# Designing a minibinder for a Parcubacteria zinc ribbon protein

This site asks a binder to handle two kinds of chemistry at once. The target, a putative zinc ribbon domain-containing protein from the Parcubacteria group, presents an N-terminal loop and a short strand whose backbone groups need hydrogen-bond partners if they are covered. It also presents a helical region where greasy side chains lie among charged ones.

Target sequence: MEQKPRCQSCGIPVGEFIQKDGSKAANFGTNMDGSTNSEYCSTCFQKGTYTDPDETLETMMEKTEMNMIENLHFPTARAHDLVEEITPKLKRWKRL

The starting binder has 85 residues and four helices: MKKKAKIFYKVYLELIYNGYNLDFPEIDFDRFVDIMENLGIDPEELYEIIDEAFDEEDFDEDIDITEEEMEEAIKLMLEAIKKEQ

Computed backbone of the complex, before any changes:
Amino acid sequence: MEQKPRCQSCGIPVGEFIQKDGSKAANFGTNMDGSTNSEYCSTCFQKGTYTDPDETLETMMEKTEMNMIENLHFPTARAHDLVEEITPKLKRWKRL
Amino acid sequence: MKKKAKIFYKVYLELIYNGYNLDFPEIDFDRFVDIMENLGIDPEELYEIIDEAFDEEDFDEDIDITEEEMEEAIKLMLEAIKKEQ
């Protein structure tokens, strides 16, 4: 089984999916010319730029963890561990 | 009896966070519950498992799921999703 790539800002899987009504959709971000950017999701990256440029690594981690717990019903320890493991390594947040 | 429900819950968590390149419909939590009901799992038992896992530090460590069991659970969930359509 092949995994979808992760959004390089928030860490969610990006790609094509089948909606509840059977139609296909995708959650890719967009470049300035409107073309698909497959490195980011549509929530984080639109028209060649981050949708929330004031986001920090810390606020992104807090939001992602809370969404996993409250909306996706992840156990709190697992949500915390996954966010800590993944988010700081994403392209947007990676430091030298 | 709870073992089967725990396996499906762990598979749900893997599918949501890892995302696989399957012809696999998007699953939110509400759809996951519908799938479990179609597979004969009592919703109260599922909610009890989720509630017990909420604060558990070692939830993943206590589940001994083989790769074969995971693949079988995914297959069963896909079949249940297709029947709903």

All structures here are computed, and every verdict on binding is a prediction drawn from a modelled interface, with nothing measured. A script picks the swaps, and each candidate is compared with the parent sequence, meaning the best design so far. Swapped residues always belong to the binder.

## Helix 1 and the target's helical region

The first candidate is Tyr9→Ile/Tyr17→Trp. Tyr9 hydrogen-bonds to the backbone of target His73 and rests on Pro75. Tyr17 bonds through its backbone to target Arg6 and lies against Arg6, Met68, Phe74, Leu82 and Ile86. The pair is predicted to bind far worse and is dropped. No reliable pose emerges, so there are no new contacts to inspect. Losing a hydroxyl or crowding in an indole could each hurt, but this candidate cannot separate them.

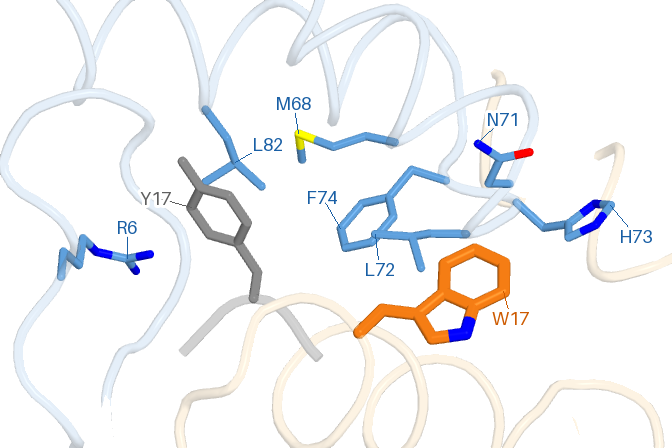
Tyr17→Trp laid onto the parent's pose, with the old side chain gray, the new one orange, and target residues including Arg6, Met68, Phe74 and Leu82 blue. Only one of the repeated predictions is pictured each time, with dashes for its possible hydrogen bonds; the description keeps to bonds found in a majority of the models.

## The binder loop beside the target's strand

Pro25→Tyr changes a residue in the loop after helix 1 that only grazes target Ile18. Predicted binding is essentially unchanged, and the parent sequence stays. The tyrosine merely brushes target Phe17, so its ring probably buries little surface. Elsewhere, binder Tyr17 gains a hydrogen bond to target Glu85 while helix 1 loses some packing.

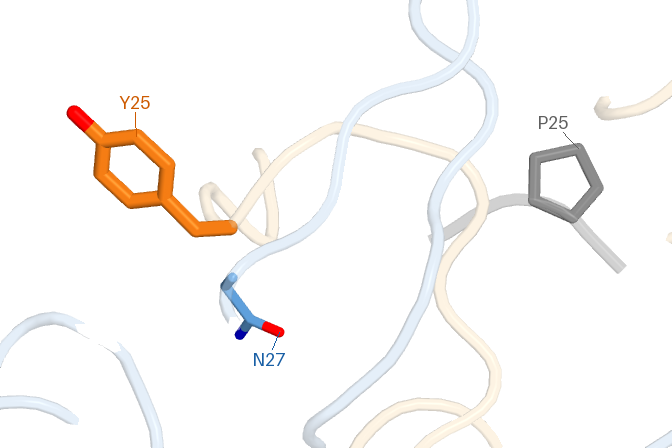
Pro25→Tyr near target Asn27, with the old binder laid onto the new pose.

Phe24→Gly/Pro25→Arg replaces neighbouring loop residues, both in marginal contact with target Ile18. The modelled interface improves, and this becomes the parent sequence. Gly24 now forms a backbone-to-backbone hydrogen bond with target Ile18, and Arg25 lies against the same residue. Glycine's flexibility and the removal of proline's ring may let the loop settle against the strand, though neither swap is tested alone.

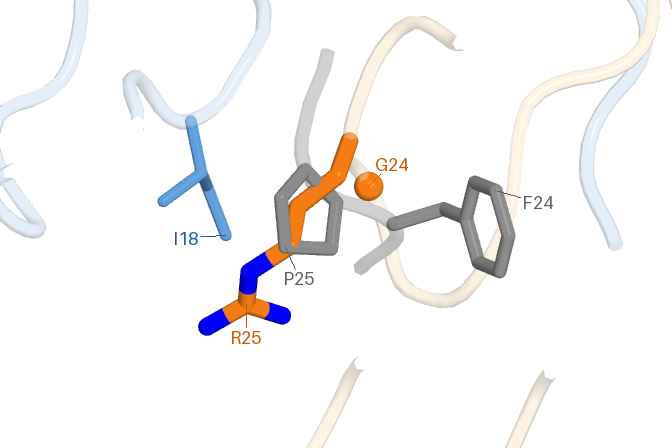
Phe24→Gly/Pro25→Arg beside target Ile18.

## Along the target's N-terminal loop

Gly19→Lys adds a side chain just past helix 1, where the glycine backbone pairs with that of target Lys4. Predicted binding is reduced, so glycine stays. The lysine touches target Lys4 and Pro13, but the backbone bond disappears, as does the one between binder Asn21 and target Glu2. A long cation beside target Lys4 and Arg6 may push the chains out of alignment.

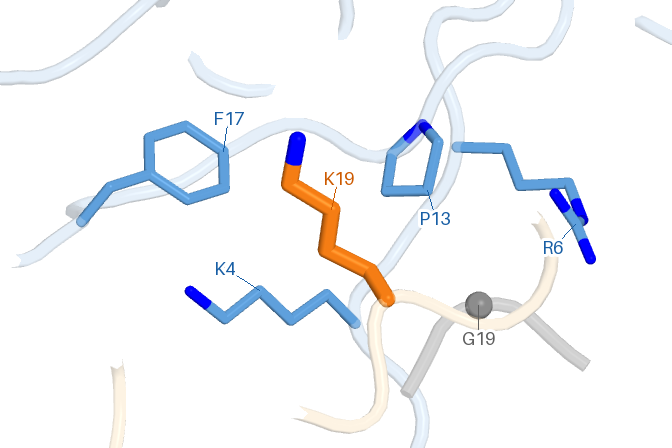
Gly19→Lys among target Lys4, Arg6, Pro13 and Phe17.

Leu15→Gly removes a helix 1 side chain that sits against target Met1. The result is a predicted loss, and the swap is discarded. Glycine makes no lasting contact, and binder Gly19 and Asn21 lose their backbone pairing with the target, although helix 1 gains packing elsewhere. Leucine probably helps hold the target's N-terminus in place, and glycine may also loosen the helix.

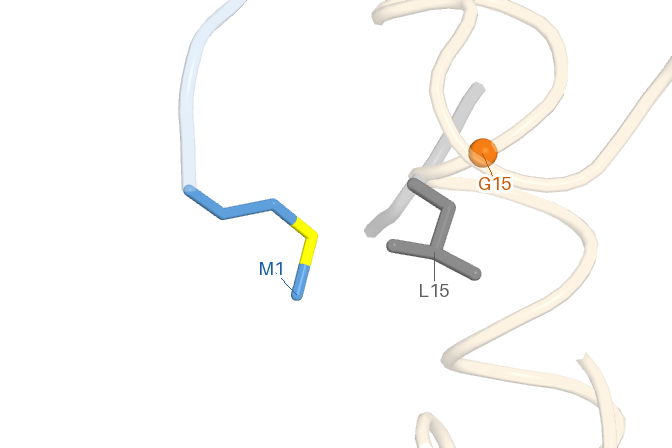
Leu15→Gly next to target Met1.

Gly19→Glu puts an acid at the position paired with the backbone of target Lys4. This candidate is predicted to bind worse and is set aside. The glutamate keeps the backbone bond, adds a salt bridge to target Lys4 and touches Pro13, so its own contacts do not explain the result. The cost may lie elsewhere: binder Tyr20 leaves target Glu2, and binder Arg31 loses its bond to target Ile18.

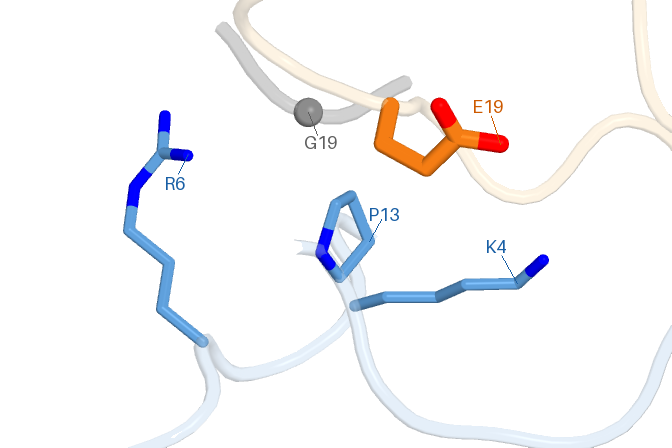
Gly19→Glu with target Lys4, Arg6 and Pro13.

## Around target His73

Phe29→Ile exchanges a helix 2 ring resting on target His73 for a branched aliphatic group. The modelled interface deteriorates, and phenylalanine is retained. Isoleucine still reaches the histidine, and binder Ile50 now touches it too, so no lost contact accounts for this. A flat ring may simply fit the imidazole better.

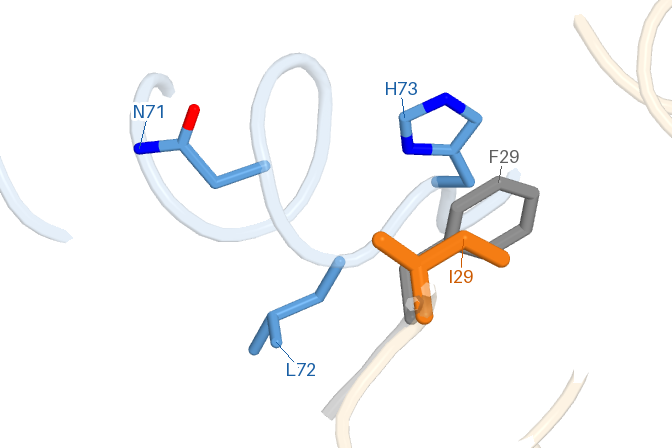
Phe29→Ile facing target Asn71, Leu72 and His73.

Tyr9→Ile now comes alone, at a position that hydrogen-bonds to the backbone of target His73. Predicted binding is sharply reduced, and the parent sequence stands. The binder finds no dependable placement. This swap could therefore have been enough to sink the first candidate, although the parent differs. Isoleucine has neither tyrosine's reach nor its hydroxyl, which is the likely problem.

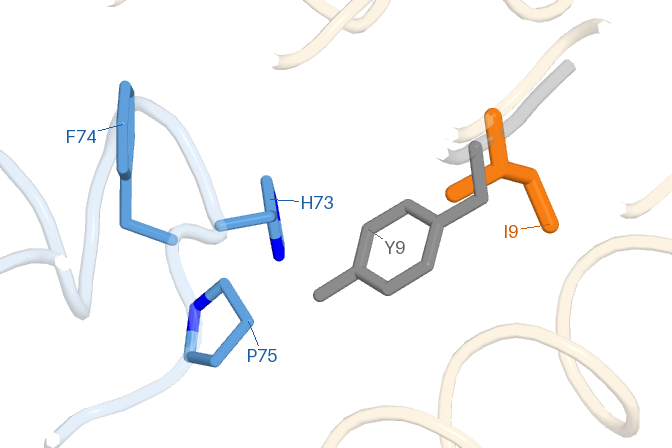
Tyr9→Ile beside target His73, Phe74 and Pro75.

Phe29→Gln puts a polar amide in place of the ring on target His73. The predicted loss is large, and the swap is rejected. Glutamine still touches the histidine, but binder Tyr12, Gly19 and Arg31 lose their bonds to the backbones of target Leu72, Lys4 and Ile18, respectively. Taken with the milder loss for isoleucine, this suggests that a hydrophobic, preferably aromatic, residue here helps seat the whole binder.

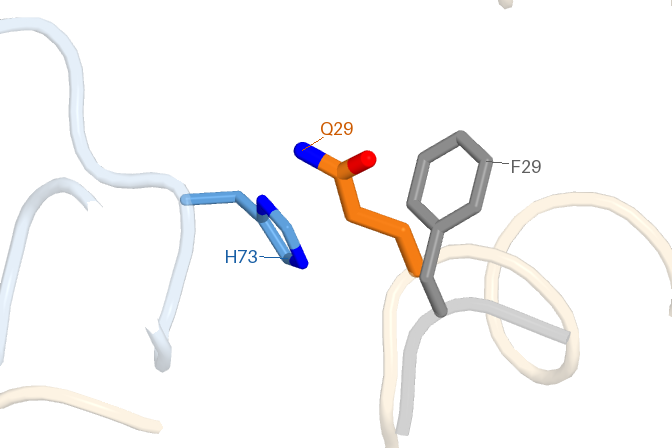
Phe29→Gln at target His73, with the old binder laid onto the new pose.

## Backbone pairing and the His73 patch

Gly19→Asn introduces a short amide where the binder pairs with the backbone of target Lys4. It is predicted to bind better and is carried forward. Asparagine preserves that pairing, adds side-chain hydrogen bonds to the target's Lys4 backbone and to Arg6, and nestles against Arg6 and Pro13. Compared with lysine and glutamate, a short neutral group seems able to satisfy nearby polar atoms without disturbing its neighbours.

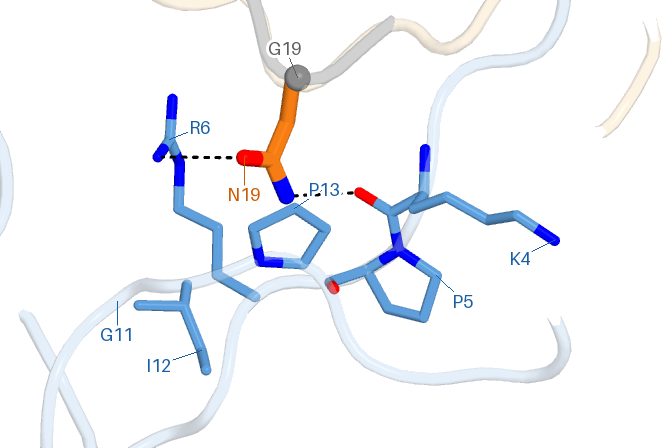
Gly19→Asn among target Lys4, Pro5, Arg6 and Pro13.

Tyr9→Val/Phe29→Pro alters both the tyrosine bonded to target His73 and the ring now lying on target Leu72 and His73. The modelled interface deteriorates severely, and neither swap is kept. No trustworthy pose remains. Valine cannot supply the hydroxyl and proline may distort helix 2, but their shares of the damage are unknown.

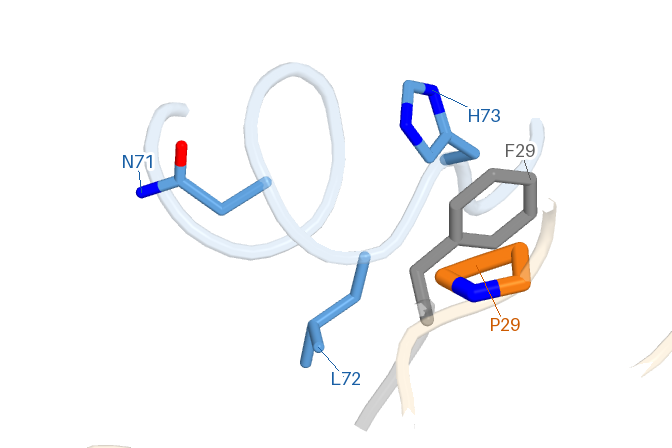
Phe29→Pro near target Asn71, Leu72 and His73.

Asn21→Asp gives a negative charge to a loop residue that pairs with the backbone of target Glu2 and touches Lys4. Predicted binding is improved, making this the parent sequence. Aspartate keeps the pairing, adds a side-chain bond to the target's Glu2 backbone and forms a salt bridge with Lys4. These gains apparently outweigh the repulsion from the nearby Glu2 carboxylate.

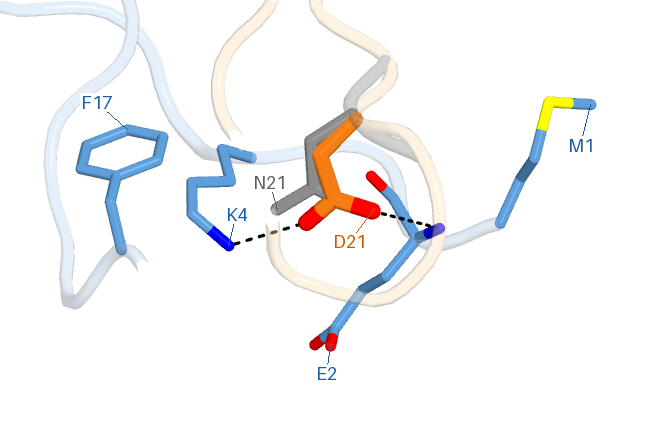
Asn21→Asp with target Met1, Glu2, Lys4 and Phe17.

## The binder loop and the surrounding helices

Arg25→Tyr changes the loop side chain lying on target Ile18. This brings a predicted loss, so arginine remains. Tyrosine touches the same residue, and the contacts offer no clear explanation. Since it also gave no advantage over proline, an aromatic ring seems to offer little here.

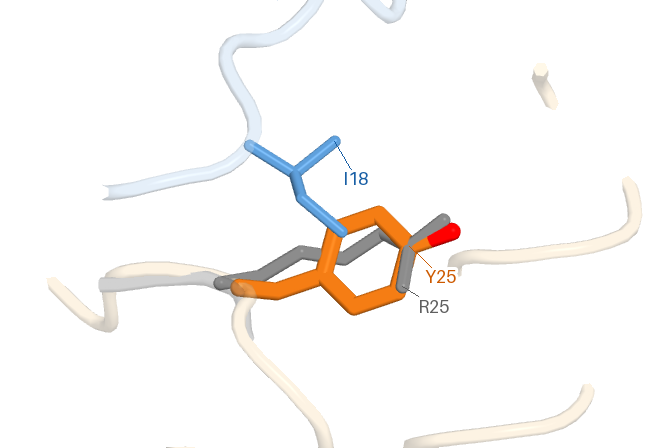
Arg25→Tyr against target Ile18.

Tyr17→Ala/Glu26→Met/Phe54→Arg/Asp62→Glu spans several regions. In this parent, Tyr17 bonds through its backbone to target Arg6 and touches Leu82, while Glu26 rests on target Phe17. Phe54, in helix 3, contacts target Ile69 and Thr76 and bonds to the latter through its backbone. Asp62 has no persistent partner. Together the swaps give a predicted gain, and all enter the parent sequence.

Ala17 keeps the contacts with target Arg6 and Leu82, and Met26 reaches target Pro13 as well as Phe17. Arg54 retains the backbone bonds but loses the packing, and Glu62 still has no steady contact. Methionine's wider hydrophobic contact is a plausible contributor, but no single swap can be credited.

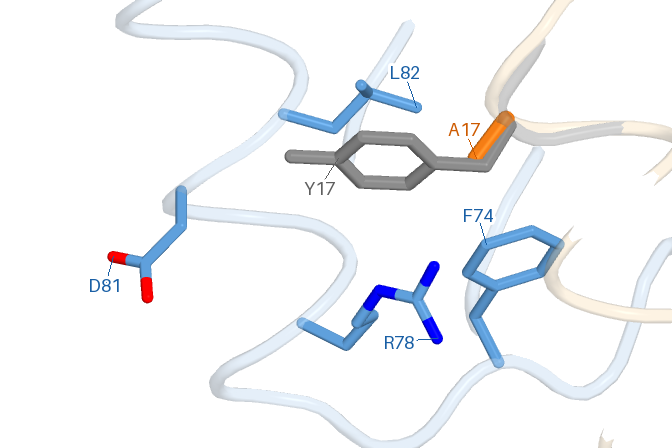
Tyr17→Ala near target Phe74, Arg78, Asp81 and Leu82.

Tyr20→Ser/Asp28→Met replaces a ring spread across target Met1, Glu2 and Gln3, along with an acid that just skims target Leu72. The candidate is predicted to bind far worse and is dropped. Serine hardly reaches target Met1 and Glu2, and methionine only brushes target Phe17 and Ile18. Binder Asn19 and Asp21 also lose side-chain bonds to target Arg6 and Glu2, respectively. The tyrosine may brace this polar network, though the methionine could share the blame.

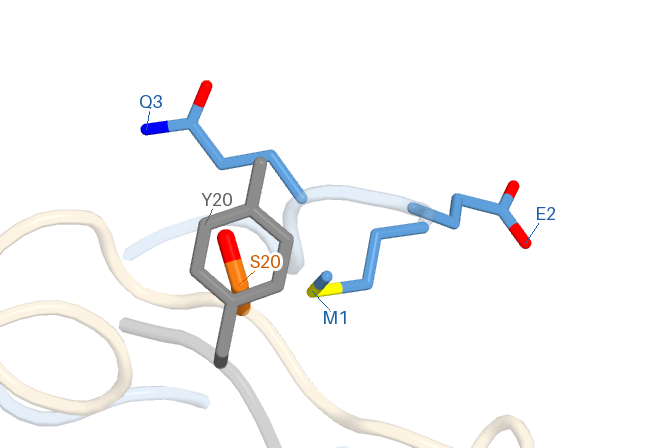
Tyr20→Ser beside target Met1, Glu2 and Gln3.

## Helix 1 and target Arg78

In Tyr12→Phe/Leu13→Met/Glu14→Pro/Asp60→Glu, every swap faces the target's helical region. Tyr12 touches target Leu72 and bonds to its backbone, Leu13 sits on target Phe74 and Pro75, and both acids form salt bridges with target Arg78. Predicted binding is greatly reduced, and the parent sequence is kept. The model yields no credible pose. Proline within helix 1 is a natural suspect, since it removes a charge and disrupts helical hydrogen bonding, but the missing hydroxyl or the other swaps may matter too.

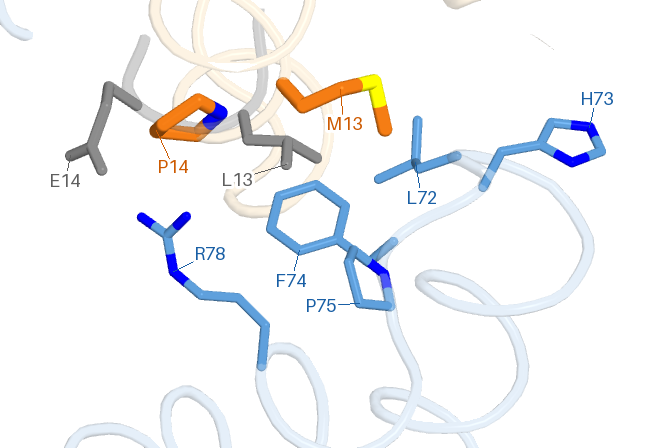
Leu13→Met/Glu14→Pro laid onto the parent's pose, near target Leu72, Phe74, Pro75 and Arg78.

## What this target wants from a binder

The best design carries Tyr17→Ala/Gly19→Asn/Asn21→Asp/Phe24→Gly/Pro25→Arg/Glu26→Met/Phe54→Arg/Asp62→Glu and is predicted to bind far better than the start.

Its sequence: MKKKAKIFYKVYLELIANNYDLDGRMIDFDRFVDIMENLGIDPEELYEIIDEARDEEDFDEEIDITEEEMEEAIKLMLEAIKKEQ

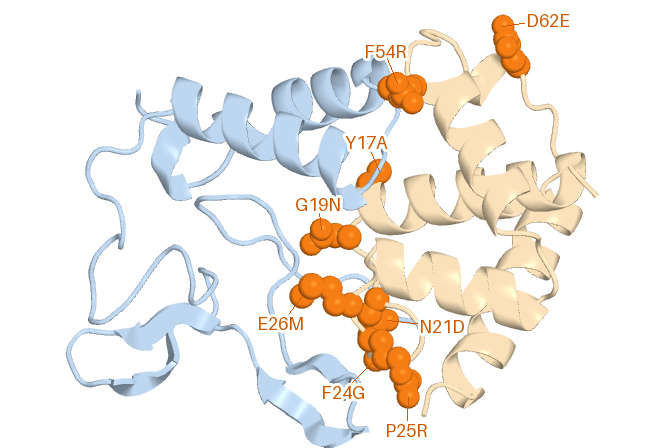
The final complex, with the target pale blue, the binder pale orange and the side chains that differ from the start as orange spheres.

The predictions favor a binder that hydrogen-bonds to the target's exposed backbone and supports those bonds with hydrophobic packing. Along the target's N-terminus, that means a short neutral amide at binder position 19 and a short acid at 21, the swaps that each give a predicted gain alone. Binder Leu15 and probably Tyr20 supply the packing. Beside target Phe17 and Ile18, the favored loop has Gly24, Arg25 and Met26, all introduced in combinations.

Around target His73, the predictions favor tyrosine at binder position 9 and an aromatic ring at 29. Binder Tyr12, Leu13 and the acids at 14 and 60 that meet target Arg78 are sensible to preserve, although they are tested only as a group. Binder positions 17 and 54 bond through their backbones and appear not to need rings.

The changes to avoid, by these predictions, are long charged side chains at 19, glycine at 15, small branched residues at 9, non-aromatic replacements at 29, tyrosine in place of Arg25 and, probably, proline within the contacting helices. An added salt bridge or packing contact seems most useful when the surrounding backbone bonds survive it.